# Changing a minibinder against cytochrome c from Terriglobus albidus

Target, cytochrome c: MRRLLMLTLMATSTLGAAVTADRLTELRARMDALQDMRDDLRDALDTKDGAKTAALSGEIVRLLQQDQAVWKEQGFDDVLKINQGTIELAEKIGSQAKNGETQHALESYLALQKSCASCHDLHPEKRVH

Starting binder: SDLDFMTRREFRAYISELWDEMERRVERNGGLTPSELASYFSLMSEAAAAALRGEALRRARAAS

The predicted pose of the binder on its target:
């Protein structure tokens, strides 16, 4: 009875839920850090600081990879695909800055910002009836 | 809506408000459903687009 009650309570607590409090807190922290890092990345690009650009690009990749598990668990396939493309853009920014391709790195940064903004059509109701 | 542009400060404040509302909903309901999470992220994406438009406008005016 206690084992069934614990399973029932867990199911009831998460009935229809995508994320719990701990998962949401972790997700918020990563998204806040990503926003700060993207702002800092723009400043590093504007000052042509290649070492800082590469370091920030690497940290952005790492945090986006941690987000992949959330998108996969929630079945957000469009977000997962966008996230994969955002990772590639972040890697490209670092490489371009190291090669002295400052204008191309800035163009890749703008594409990254658009990629981060392009999650506006997340409708579970588009799934099969 | 009339939110075609946002400053960085307006964007950060709005995003923070949406996260605060998500946290209140989790406390009340024990979690967020996929539909709820998608709805909040959609609002965040709209705000992010407005913030990008605002930044583009400010950069264009600074370059002139």
């Amino acid at each position: 009875m206690r084992r069934l009650l614990m399973l029932t309570l867990m199911a009831t607590s998460t009935l229809g839920a995508a994320v719990t409090a701990d998962r949401l807190t972790e997700l918020r922290a990563r998204m806040d850090a990503l926003q700060d890092m993207r702002d800092d990345l723009r400043d590093a690009l504007d000052t042509k600081d290649g070492a800082k650009t590469a370091a920030l690009s690497g940290e952005i990749v790492r945090l986006l990879q941690q987000d992949q598990a959330v998108w996969k668990e929630q079945g957000f396939d469009d977000v997962l695909k966008i996230n994969q493309g955002t990772i590639e853009l972040a890697e490209k920014i670092g490489s371009q800055a190291k090669n002295g391709e400052t204008q191309h790195a800035l163009e890749s940064y703008l594409a990254l910002q658009k990629s981060c903004a392009s999650c506006h059509d997340l409708h579970p109701e588009k799934r099969v009836h | 809506s009339d939110l075609d542009f946002m400053t960085r400060r307006e964007f950060r404040a709005y995003i923070s408000e949406l996260w605060d509302e998500m946290e209140r909903r989790v406390e009340r309901n024990g979690g967020l459903t996929p539909s709820e999470l998608a709805s909040y992220f959609s609002l965040m994406s709209e705000a992010a687009a407005a913030a990008l438009r605002g930044e583009a406008l400010r950069r264009a005016r600074a370059a002139s």

All structures and changes in binding described here are predicted rather than measured.

## Trial 1

The L32->V, L52->Y variant is a weaker predicted binder than the parent, the best design so far. In the binder's loop, valine keeps leucine's backbone hydrogen bond to target V19 but loses its packing against target L24, plausibly because it is shorter. In helix 2, tyrosine adds target A117 to Q113 and K114. The pose also shifts, and the starting design remains the parent.

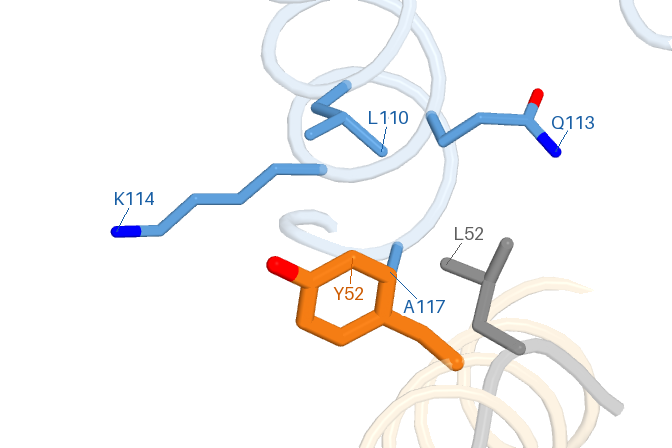
L52->Y near target Q113, K114 and A117, with old side chains gray, new ones orange and target residues blue. These views use one predicted model apiece and draw its polar contacts as dashes; a bond that most other predictions lack is treated as absent in the text.

## Trial 2

For R12->A with D20->Q, the predicted change in binding is a large decrease. In the parent's helix 1, R12 packs against target Q35 and forms salt bridges with D36 and D39, while binder D20 pairs with target R28. The variant has no reliable pose, perhaps because both complementary charges are gone.

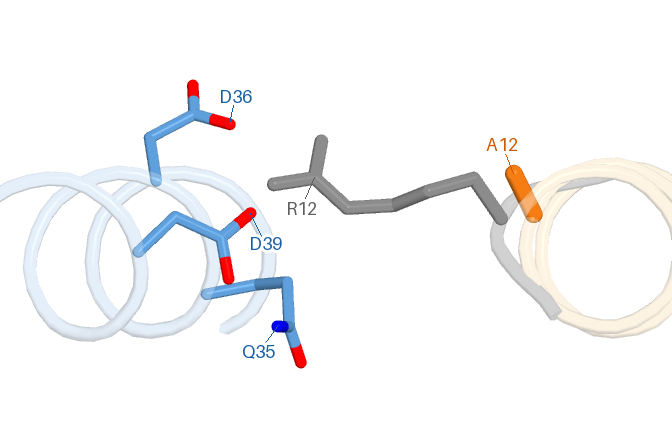
R12->A, overlaid on the parent's pose, with target Q35, D36 and D39.

## Trial 3

With F11->I, V26->I, N29->F and L52->Y, the design is predicted to bind far more weakly. Binder V26 had rested against target A21 and L52 against Q113 and K114, while F11 and N29 made little contact. Extra bulk may crowd the interface, but the uncertain pose leaves the cause open.

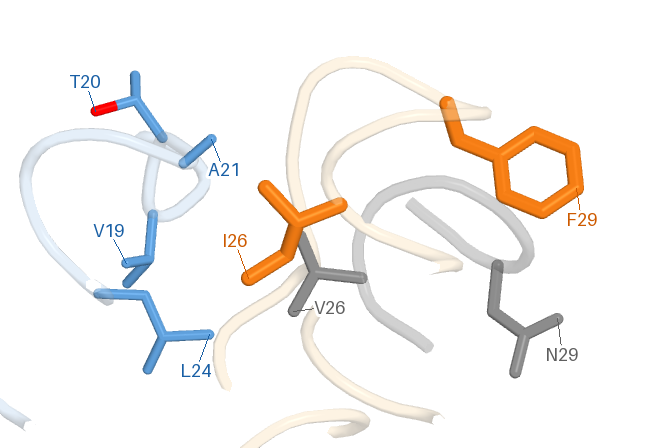
V26->I and N29->F near target V19, T20, A21 and L24.

## Trial 4

Together, R12->K, W19->I and T33->Q are a large predicted loss, with no dependable pose. Binder W19 in helix 1 covers target L24, L27, R28 and M31, a patch probably too broad for isoleucine. Lysine keeps R12's charge but not its forked hydrogen-bonding group. Binder T33 only grazed target A18.

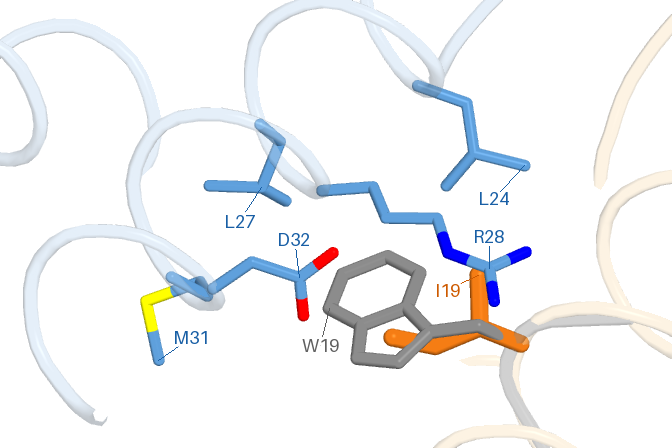
W19->I, overlaid on the parent's pose, with target L24, L27, R28 and M31.

## Trial 5

The E23->D, L37->M variant is a far weaker predicted binder than the parent. The shorter aspartate keeps the salt bridge to target R28 but stops packing against L24 and R28. Methionine in helix 2 keeps target F76 and trades Q74 for V19, and the pose shifts. Preserving a charge pair may not be enough when the surrounding packing changes.

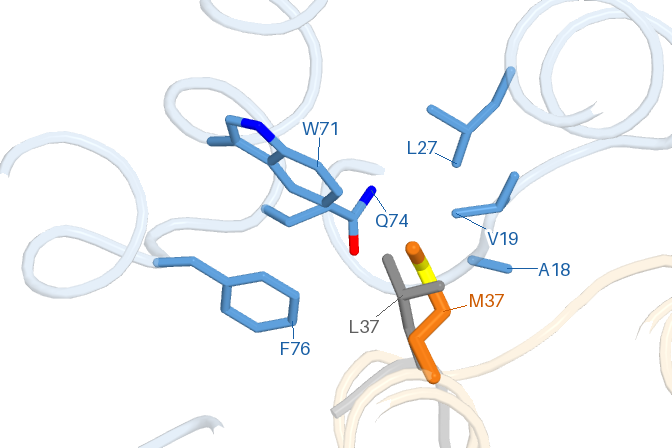
L37->M near target V19, Q74 and F76.

## Trial 6

For G30->T, T33->F and S45->M, predicted binding drops sharply, and the binder cannot be placed reliably. Its loop residues G30 and T33 had little contact, but S45 in helix 2 hydrogen-bonded to the backbone of target A117 and C119. Methionine may be too large for so close an approach.

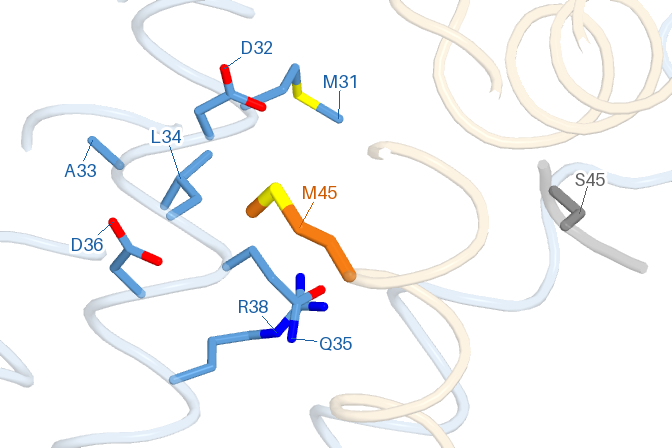
S45->M, overlaid on the parent's pose, with target M31, L34, Q35 and R38.

## Trial 7

Carrying M22->V and L32->M, the binder is expected to be much weaker. Both original side chains pack against target L24, one from helix 1 and one from the loop. No clear pose emerges, suggesting that this patch needs the right shape as well as hydrophobicity.

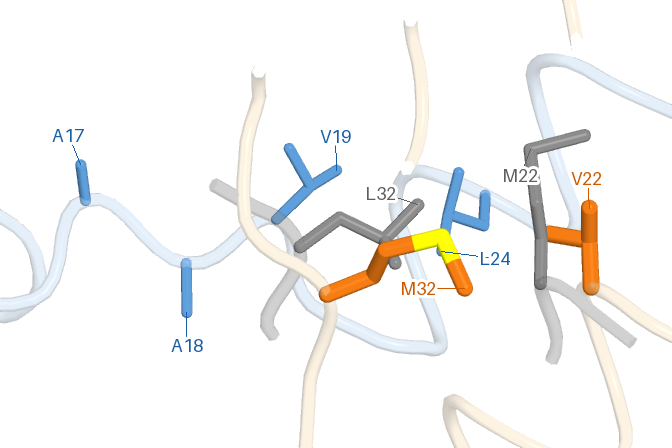
L32->M and M22->V near target V19 and L24.

## Trial 8

S35->Y with A38->S is a large predicted loss. In helix 2, binder S35 had no lasting contact, while A38 lay against target P124. A hydroxyl may suit that nonpolar spot poorly, though without a settled pose the tyrosine cannot be excluded.

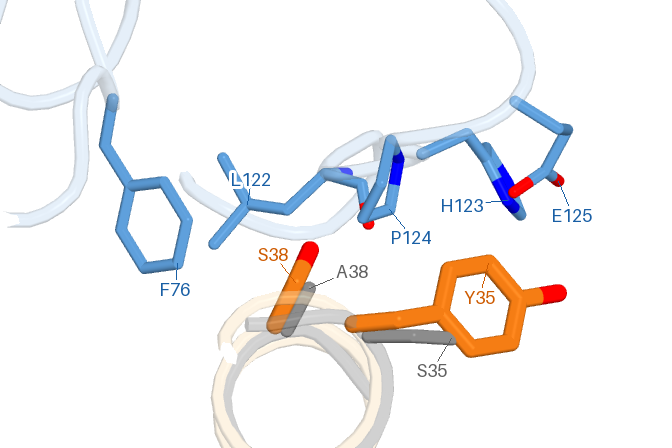
A38->S and S35->Y, overlaid on the parent's pose, with target F76, L122 and P124.

## Trial 9

The V26->G, L32->F variant is predicted to bind much less well than the parent, and its pose is unresolved. Glycine removes the side chain that met target A21 and may loosen helix 1. Phenylalanine puts a rigid ring where leucine fitted against target L24.

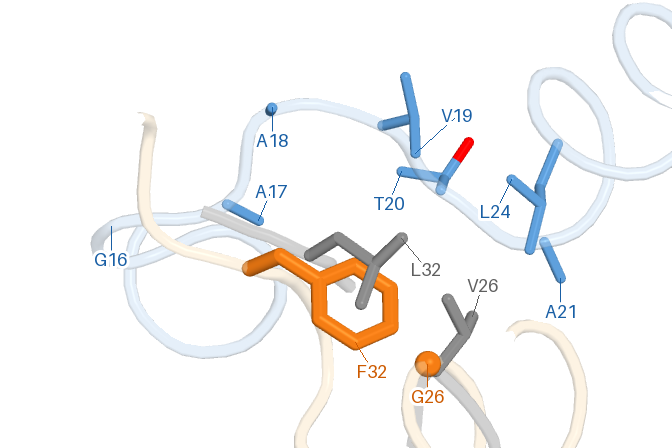
L32->F and V26->G, overlaid on the parent's pose, with target V19, A21 and L24.

## Trial 10

For L32->W with S45->Y, the computed effect on binding is a steep decrease, with no trustworthy pose. Both sites sit close enough to hydrogen-bond with the target's backbone, binder L32 at V19 and S45 at A117 and C119. Large rings plausibly force these surfaces apart.

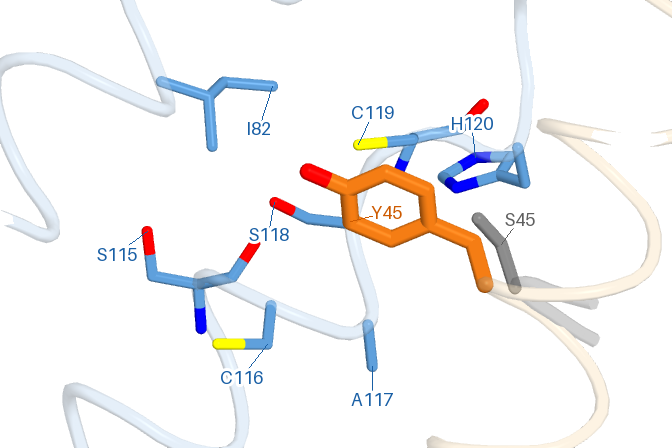
S45->Y, overlaid on the parent's pose, with target A117, C119 and H120.

## Trial 11

With T7->N and R8->K, the design is a stronger predicted binder and becomes the parent. Near the start of helix 1, lysine forms a salt bridge with target D39, which arginine only brushed. Position 7 makes no lasting contact either way. Elsewhere, binder F41 gains target H120, while binder R59 loses its salt bridge to D46. The new lysine bridge is a plausible cause, though the changes are not separated.

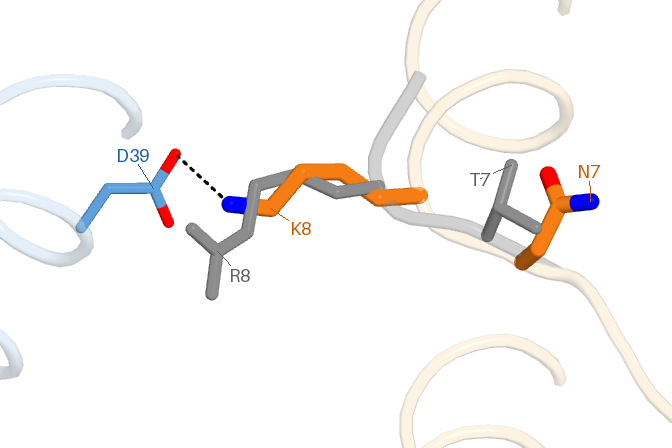
R8->K and T7->N with target D39.

## Trial 12

S39->R with A48->V is a large loss for predicted binding. Both lie in helix 2, where S39 had no persistent contact and A48 sat against target A117. The variant's placement is uncertain, but branched valine may not fit where a methyl group did.

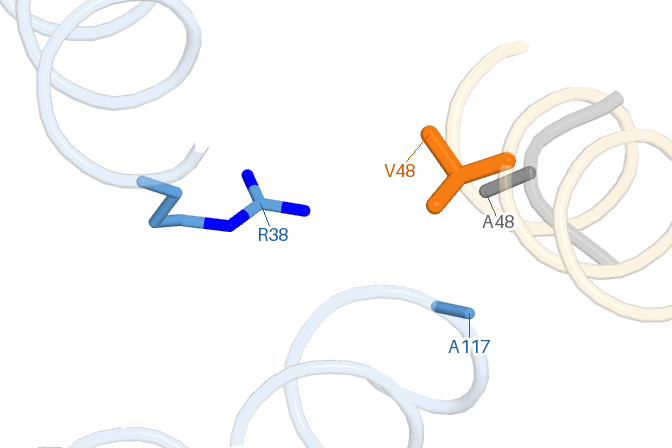
A48->V, overlaid on the parent's pose, with target R38 and A117.

## Trial 13

The S35->E, S45->G variant is about equivalent to the parent in predicted binding, and is not kept. Position 35 stays clear of the target. Glycine gives up serine's hydrogen bond to target A117, but binder S42 gains a backbone hydrogen bond to target H120, and binder M44 packs against that histidine. These gains may offset the loss.

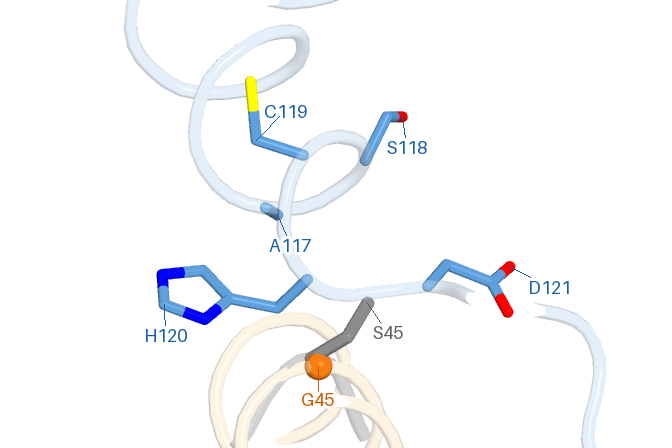
S45->G near target A117, H120 and D121.

## Trial 14

For F11->I, R12->Q, V26->F and F41->L, predicted binding falls heavily, leaving no credible pose. Glutamine cannot form R12's salt bridges, and leucine offers less surface than F41, which met target L27, W71 and H120 from helix 2. The ring introduced beside target A21 could also contribute, while binder F11 only skimmed Q35.

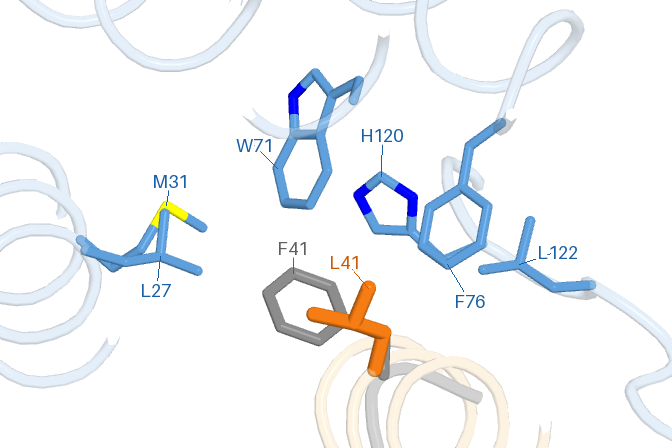
F41->L, overlaid on the parent's pose, with target L27, W71 and H120.

## Trial 15

With G31->R, S45->G, A49->V and L52->I, the design is predicted to bind more strongly, and all four carry forward. Arginine in the loop packs against target A18, where glycine only grazed V19. G45 and V49 touch target A117 lightly, and I52 keeps only Q113. Binder A38 now meets target P124, and F41 gains L122. Helix 2 may sit better, but no single change can be credited.

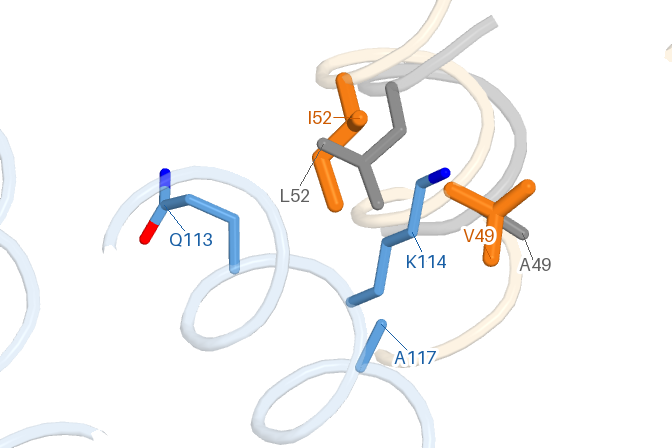
L52->I and A49->V near target Q113, K114 and A117.

## Trial 16

S16->H, E23->D and M44->L amount to a large predicted loss, with the pose undetermined. Binder S16 hydrogen-bonded to target R28, E23 formed a salt bridge with it, and M44 packed against target H120. Altering two of R28's partners may be costly, and both variants containing E23->D fare badly.

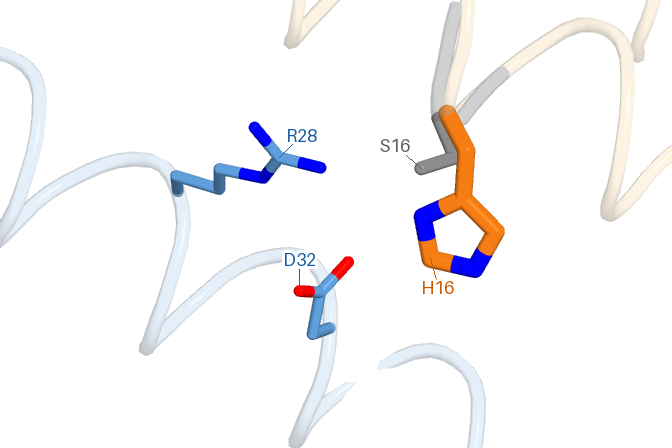
S16->H, overlaid on the parent's pose, with target R28 and D32.

## Trial 17

The R12->Y, L37->G, I52->L variant is a much weaker predicted binder and has no convincing pose. Tyrosine removes the charge facing target D36 and D39, and glycine removes the side chain against target Q74. Both seem likelier causes than restoring the original leucine beside target Q113.

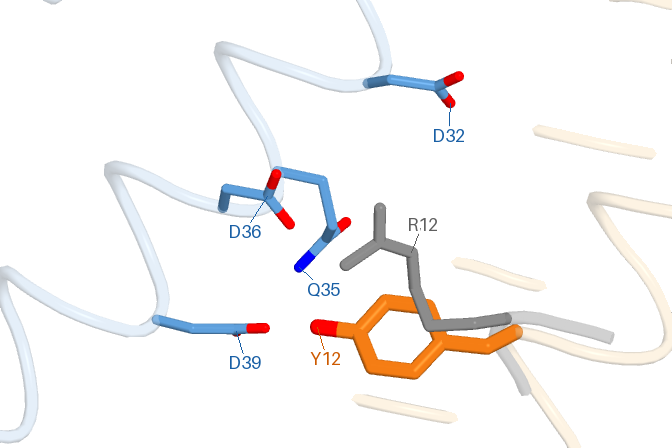
R12->Y, overlaid on the parent's pose, with target Q35, D36 and D39.

## Trial 18

For R31->A, P34->Y and S39->R, the predicted change in binding is an increase, and the variant is kept. At the start of helix 2, proline touched target G16, A17 and F76, whereas tyrosine spans A17, A18, V19, Q74 and F76. That broader packing may drive the gain, since A31 only brushes the target and R39 loses serine's contact with P124. R39's presence here also points toward A48->V as the problem in trial 12.

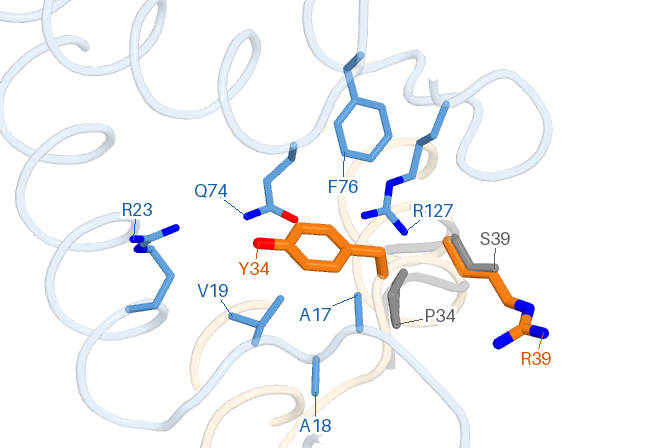
P34->Y and S39->R with target A17, A18, V19, Q74 and F76.

## What the target wants

The best design combines trials 11, 15 and 18, and is predicted to bind far better than the start.

Final binder: SDLDFMNKREFRAYISELWDEMERRVERNGALTYSELARYFSLMGEAAVAAIRGEALRRARAAS

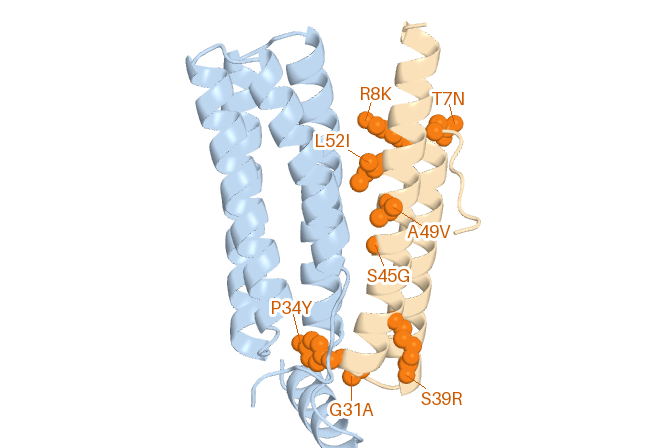
The final complex, with the target pale blue, the binder pale orange and changed side chains as orange spheres.

Every trial combines changes, so preferences at single positions are inferences. In helix 1, the predictions favor positive K8 and R12 facing the target's acidic D39 and D36, and S16, D20 and E23 around target R28. They favor hydrophobic cover of target L24 by W19, M22 and loop residue L32, with V26 against target A21.

In helix 2, they favor aromatic Y34 across target A17 to V19, Q74 and F76, and F41 against W71, H120 and L122, supported by nonpolar L37, M44 and I52. Small side chains appear best at binder positions 38, 45 and 48, near target P124 and A117.

The predictions weigh against replacing R12 or L32, shrinking W19, E23 or F41, and adding bulk at positions 45 or 48.